Side-chain chemistry at a helical site on a MarR regulator

A surface rich in arginine and histidine poses a mixed chemical problem: its charged and polar groups need partners when they leave water, while the nonpolar patches between them need close cover. The site studied here, on a MarR family transcriptional regulator from Actinomycetes, was such a surface, and the binder was a 63-residue minibinder. All structures and effects on binding described here came from prediction, not from experiment.

Target sequence: MTHLWLSADQQQAWRSMVSMHTRLHAHLGRELQANSDLSYADFVVLVQLTDAEDDRARISELADQLQWERSRLSHHLKRMEARALIERTSCPEDGRGQYVSVTPIGRAAIEQASPEHVALVRSLVFEDMTPEELEVIARVNERILQRLAQVPQKVT

Starting binder: MKFDTAEEILETMEKMFSEVDNPEFKQIYEDVKGFVEANPDDMDETQDMFDQFFFLYDLFKGQ

Predicted structure:
Amino acid sequence: MTHLWLSADQQQAWRSMVSMHTRLHAHLGRELQANSDLSYADFVVLVQLTDAEDDRARISELADQLQWERSRLSHHLKRMEARALIERTSCPEDGRGQYVSVTPIGRAAIEQASPEHVALVRSLVFEDMTPEELEVIARVNERILQRLAQVPQKVT
Amino acid sequence: MKFDTAEEILETMEKMFSEVDNPEFKQIYEDVKGFVEANPDDMDETQDMFDQFFFLYDLFKGQ
């Protein structure tokens, strides 16, 4: 046993966190597709766009917000555009950049899908959670996010 | 480890959980299988889920 390993309790908590996240993600994505014809990837793109000012974002901004590689996002947007969920327009100030905007079809799709998705999240994650548990989760998450914000970033 | 198809991912996961005496791995497999059946074109997401499964599997085997 070395000083650099996690304690038994820390290791168990870490394994549970990874397992819970994987299983929850898989379950939510399955149910979303079954109930709405949106993939989970479709859904997170539409949520990000509808949260944005004017229901649009630059492709580079969207990739950063989703933590996706640009090639992954570009490929997925092409599939969404083929289904009329989003559209692309030229960026006036850049000439080479593009905005992605949600279409009326895309907005209707996210509006149709969101209530059942939120209800499932509420049922699986938040039902029976005490205010104390919620406070602890929020505090721990914020502390980790603050530490991640202090990690140096390379200029690209 | 990268795969060409989601079916290869599921086959590999099934072989892996069959080698361990821990029902959690089968449970993860069943959830990922359900996702793949509903989202057959989401190869990037399926690959990410495999990477998490492999991480847990490798950690378990290293004990």
């Amino acid at each position: 046993m070395t000083h650099l390993w996690l304690s038994a309790d820390q290791q168990q908590a870490w394994r549970s966190m990874v397992s819970m996240h994987t299983r929850l993600h898989a379950h939510l994505g399955r149910e979303l597709q079954a109930n709405s014809d949106l993939s989970y990837a479709d859904f997170v793109v539409l949520v990000q766009l509808t949260d944005a000012e004017d229901d649009r974002a630059r492709i580079s901004e969207l990739a950063d917000q989703l933590q996706w590689e640009r090639s992954r996002l570009s490929h997925h947007l092409k599939r969404m555009e083929a289904r009329a969920l989003i559209e692309r327009t030229s960026c006036p100030e850049d000439g080479r950049g593009q905005y992605v905007s949600v279409t009326p079809i895309g907005r209707a799709a996210i509006e149709q899908a969101s209530p059942e998705h939120v209800a499932l999240v509420r049922s699986l994650v938040f039902e029976d959670m005490t205010p104390e548990e919620l406070e602890v989760i929020a505090r721990v998450n914020e502390r980790i996010l603050q530490r991640l914000a202090q990690v140096p970033q390379k200029v690209t | 480890m990268k795969f060409d198809t989601a079916e290869e991912i599921l086959e590999t996961m099934e072989k892996m959980f069959s080698e361990v005496d821990n029902p959690e791995f089968k449970q993860i497999y069943e959830d990922v299988k359900g996702f793949v059946e509903a989202n057959p074109d989401d190869m990037d997401e399926t690959q990410d889920m495999f990477d998490q499964f492999f991480f847990l599997y490798d950690l378990f085997k290293g004990q």

Binder helix 2 lay along target S19 to Q33, with D31 paired to target R23. Helix 3 ran from acidic residues beside target R72 to nonpolar ones over target W14, R15 and V18. Each variant was made from, and compared with, the best design so far, called the incumbent.

G34E+Q52S+D58F was disfavored by the calculation. On helix 2, E34 formed a salt bridge with target R30, which glycine had only grazed. On helix 3, the shorter S52 kept contact with target T22 but lost V18, while position 58 had no lasting partner before or after. The new ion pair did not rescue the combination, and no one substitution could be blamed.

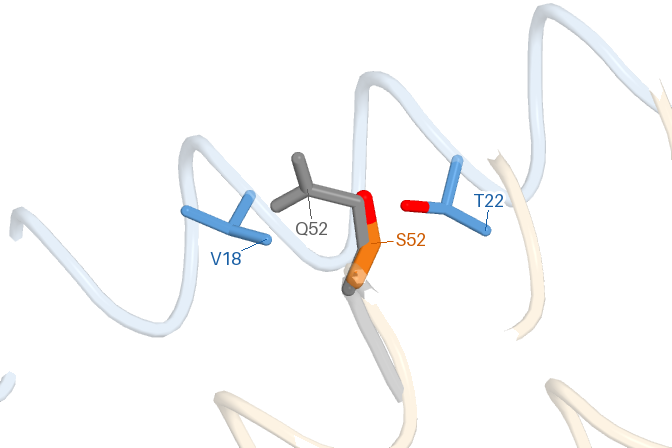
Q52S beside target V18 and T22, with the old side chain gray, the new one orange and target residues blue. Throughout, dashed lines are the polar contacts of just the one model drawn; the discussion ignores those that don't recur across predictions.

D31R+G34D+F55Y gave a large predicted loss, and the binder could not be placed reliably. Binder D31 had been paired with target R23, so arginine there may have turned attraction into repulsion. The effects of an acid near target R30 and a hydroxyl near target W14 could not be separated from this.

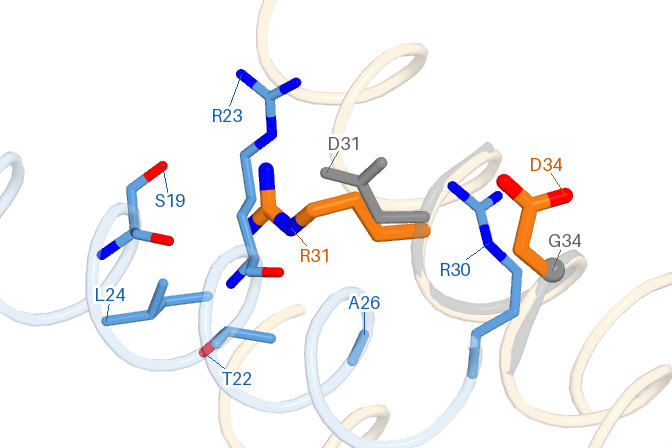
D31R+G34D laid onto the earlier design's pose, with target S19, T22, R23, L24, A26 and R30.

E24F was strongly disfavored, leaving no dependable model of the complex. On helix 2, E24 had hydrogen-bonded to target S19. Phenylalanine has neither polar atoms nor charge, and its bulky ring was probably ill suited to this arginine-flanked part of the target.

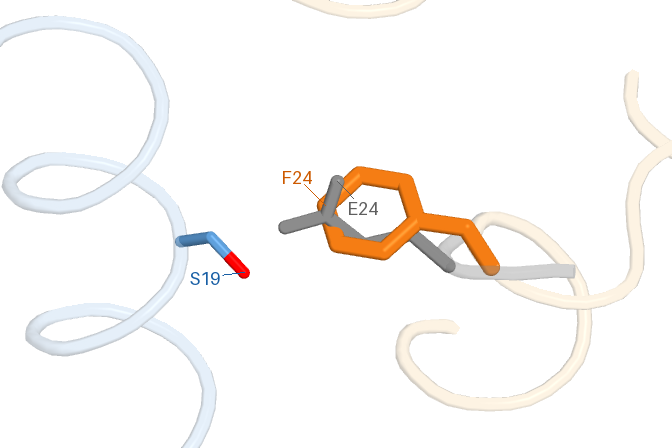
E24F beside target S19.

L59Y was predicted to stabilize the complex and became the incumbent. Both side chains rested against target R15 from late in helix 3, although a ring can offer arginine a broader, flatter surface. Binder L56 also gained contact with target T22, whereas E24 lost its bond to target S19 and N39 its contacts with target G29 and Q33. The gain may therefore have reflected a wider adjustment of the interface.

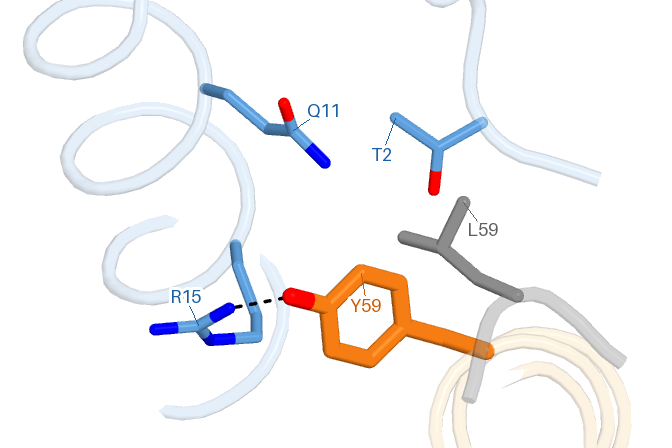
L59Y with target T2, Q11 and R15, the old binder laid onto the new pose.

With V32Q+G34Q+L56K, the calculation returned a large loss and no trustworthy arrangement. Binder L56 had covered target V18, S19 and T22, where a lysine charge could be costly to bury. V32 and G34 had only skimmed the target, but glutamine at either might also have crowded the interface.

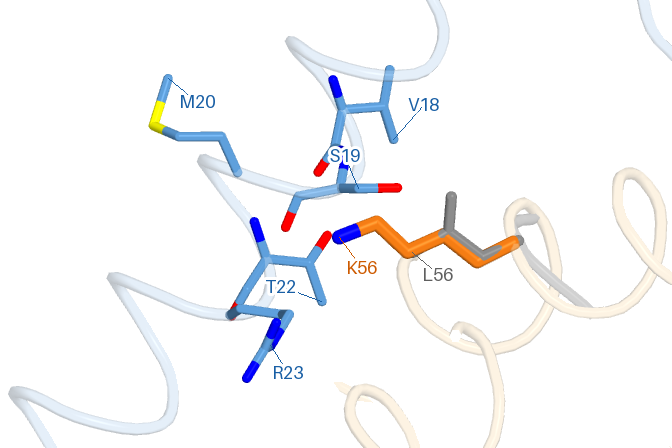
L56K laid onto the earlier design's pose, with target V18, S19, M20, T22 and R23.

Y59Q produced a predicted loss. Glutamine only brushed target Q11 and R15, where tyrosine had sat firmly against R15, and binder L56 left target T22. Salt bridges gained from binder D44 and E45 to target R72 did not compensate. In this background, the ring may have helped to seat helix 3.

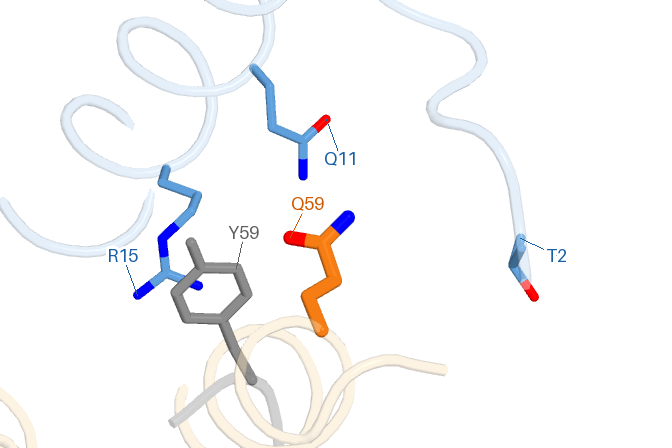
Y59Q with target T2, Q11 and R15.

P40A left the prediction essentially unchanged and was not retained. Neither residue engaged the target from this loop between helices 2 and 3, consistent with the neutral result, although binder E45 picked up a salt bridge to target R72.

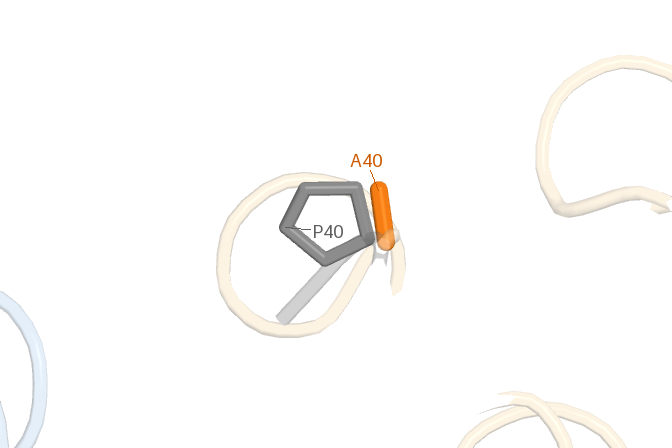
P40A, with no target residue close enough to be drawn.

Q52R was predicted to destabilize the complex greatly. In the incumbent, Q52 hydrogen-bonded to target H21 and T22. Arginine instead bonded to T22 and H25 and lay against V18, while binder L56 lost target T22. The longer, charged side chain may have fitted this background poorly, but polar contacts were also gained elsewhere, and the contacts did not explain the size of the loss.

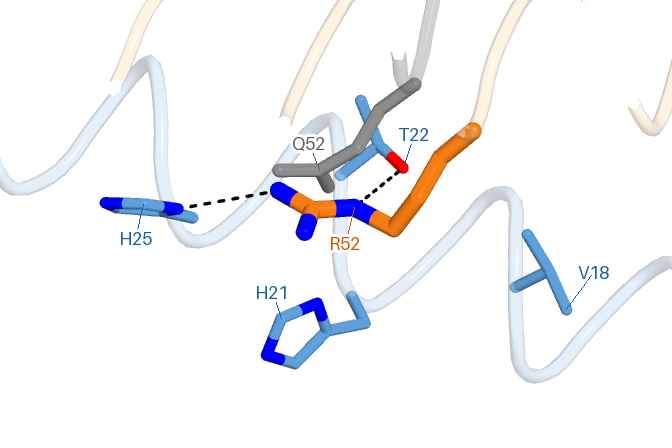
Q52R with target V18, H21, T22 and H25.

Q27R+N39Q+F55Y was favored by the calculation, and all three substitutions passed into the new incumbent. On helix 3, Y55 kept the ring contact with target V18 and added a hydrogen bond to target W14. On helix 2, R27 stayed against target R23 but exchanged a hydrogen bond for the proximity of like charges, and loop residue Q39 remained peripheral. The tyrosine hydroxyl was a plausible contributor, though it was not tested alone and had also appeared in the disfavored D31R+G34D+F55Y.

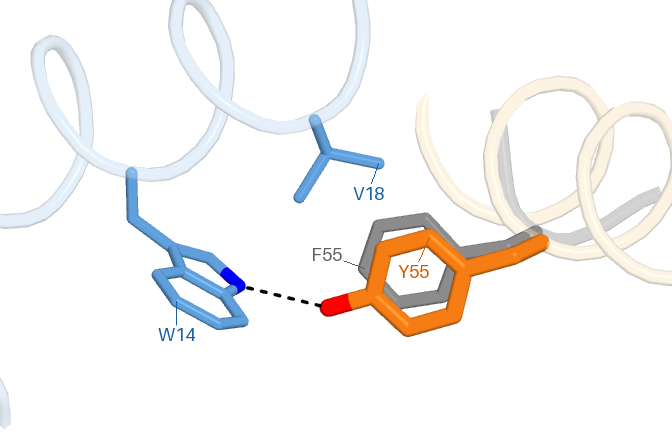
F55Y with target W14 and V18.

Q52K made no appreciable predicted difference, so glutamine stayed. Lysine traded the bonds to target H21 and T22 for one to target H25, and binder D31 gained a salt bridge with target R30. A long polar side chain could apparently find alternative partners here.

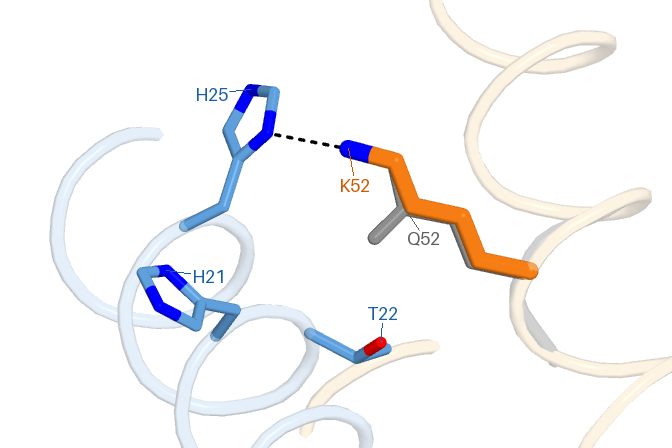
Q52K with target H21, T22 and H25.

For I28D+D31Q+F60V, the result was a predicted loss. D28 replaced nonpolar contact with target R23 by salt bridges to R15 and R23 and a hydrogen bond to S19. Q31 still touched target R23 but could not form the former ion pair, and position 60 remained marginal. Binder Q52 also lost its bond to target H21. The new charge pairs may not have repaid the cost of stripping water from them and losing the isoleucine's cover.

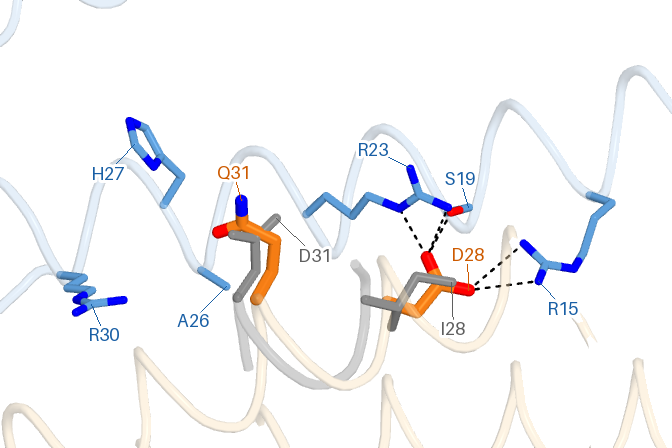
I28D+D31Q with target R15, S19, R23, A26, H27 and R30.

E24A+Q52I+Y55F was heavily disfavored. Binder E24, by then paired with target R15, gave way to an alanine with no lasting contact. I52 and F55 still lay against target T22 and V18, respectively, but the hydrogen bonds to target H21, T22 and W14 were gone. Nonpolar contact alone seemed insufficient, although the share of each substitution was unknown.

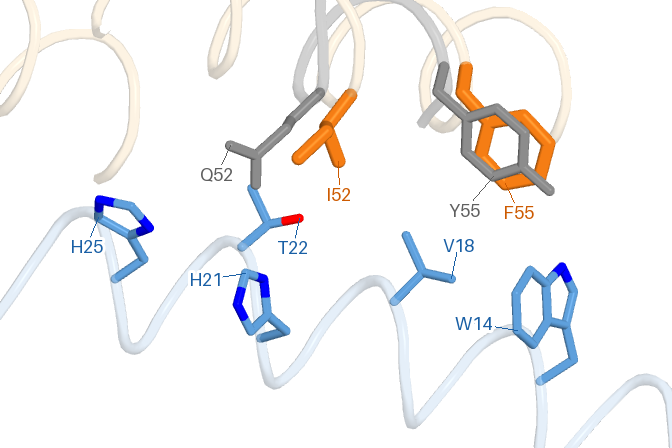
Q52I+Y55F with target W14, V18, H21, T22 and H25.

A large predicted loss followed E24K+M49R+F60W, for which no reliable complex emerged. K24 reversed a charge that had faced target R15, R49 put a charge where methionine had covered target H25 and A26, and W60 added bulk at the edge near target R15. Extra positive charge against a basic surface was one likely cause.

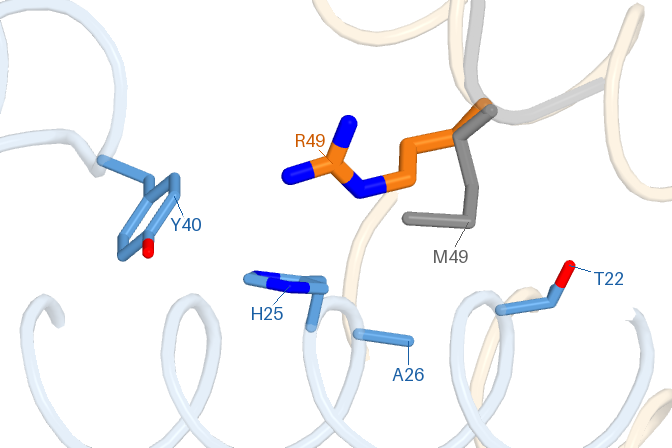
M49R with target T22, H25, A26 and Y40.

Q52R, applied to the newer incumbent, was about neutral in the calculation and was not kept. Arginine now made only glancing contact with target H21, T22 and H25, and binder F35 gained contact with target H25. The contrast with its earlier large loss suggested that tolerance at this position depended on the surrounding substitutions.

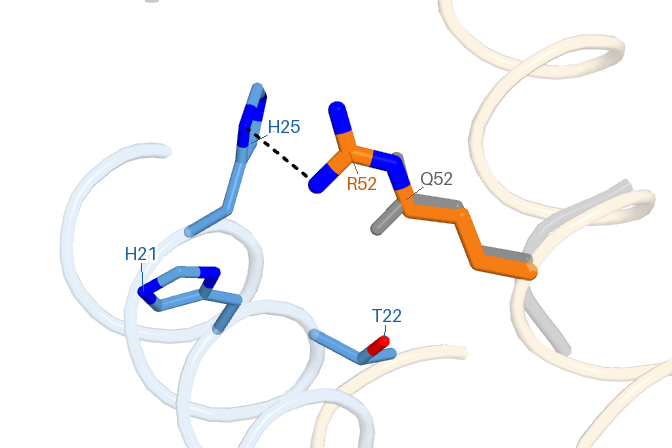
Q52R with target H21, T22 and H25.

Y59K brought neither a predicted gain nor a loss, and tyrosine remained. Lysine gave up the contact with target R15, while binder D42 paired with target R79 and E45 bonded to target S39. These gains may have offset the loss, or Y55 may have made the second ring less important. In either case, contact from position 59 appeared dispensable in this background.

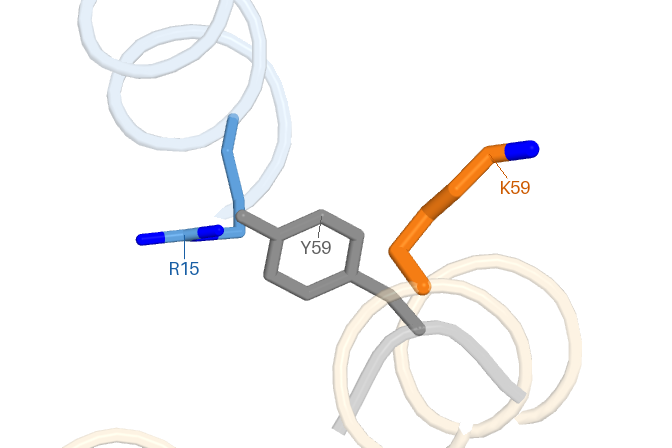
Y59K beside target R15.

D31W+A38V+M49L was predicted to destabilize the complex severely, and its placement was uncertain. W31 removed the acid paired with target R23, V38 enlarged a small residue lying against target R30 and Q33, and L49 substituted a branched chain for the flexible methionine over target H25 and A26. Lost charge pairing and crowding were both possible explanations.

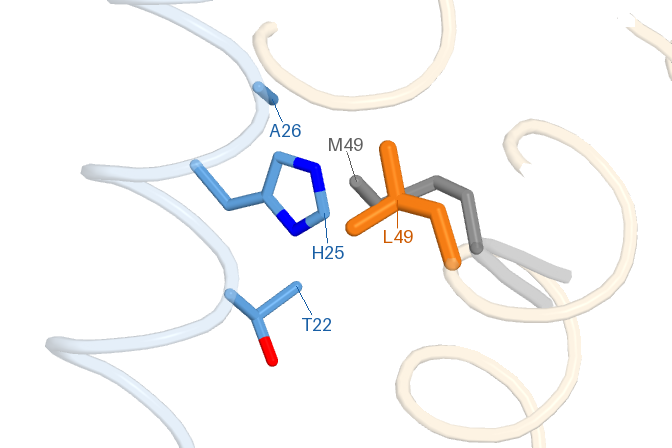
M49L with target T22, H25 and A26.

The best design overall was thus Q27R+N39Q+F55Y+L59Y, a large predicted gain over the start, with a confidently modelled interface.

Final binder: MKFDTAEEILETMEKMFSEVDNPEFKRIYEDVKGFVEAQPDDMDETQDMFDQFFYLYDYFKGQ

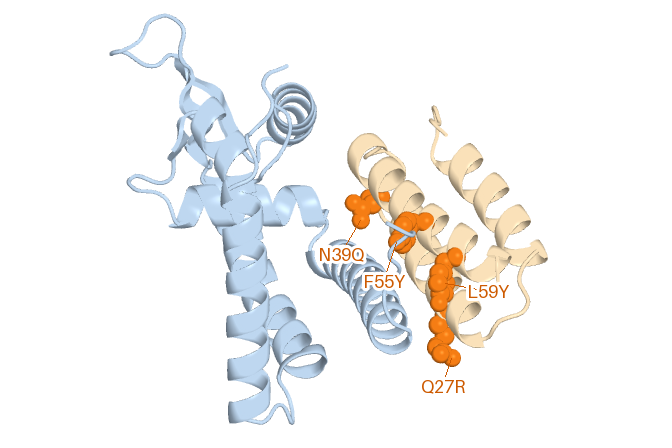
The whole final complex, with the target pale blue, the binder pale orange and side chains that differ from the start as orange spheres.

For this target, the predictions favored a binder that met the arginines with acids and covered the surface between them with nonpolar side chains. Binder E24 faced target R15, D31 faced R23, and D44 and E45 lay by R72. Binder I28, F35, M49 and L56 covered the stretch from target V18 to G29, with the small A38 against R30 and Q33. A long polar residue suited position 52, where glutamine bonded to target H21 and T22. Tyrosine was preferred at 59 in the earlier background and belonged to a favored combination at 55, where it could both touch target V18 and bond to W14.

The predictions argued against removing the acid at binder position 24 and, less certainly because these changes came in combinations, against replacing D31, introducing positive charge at 49 or 56, or stripping the polar groups from 52 and 55. Additional salt bridges alone were no assurance of a predicted gain.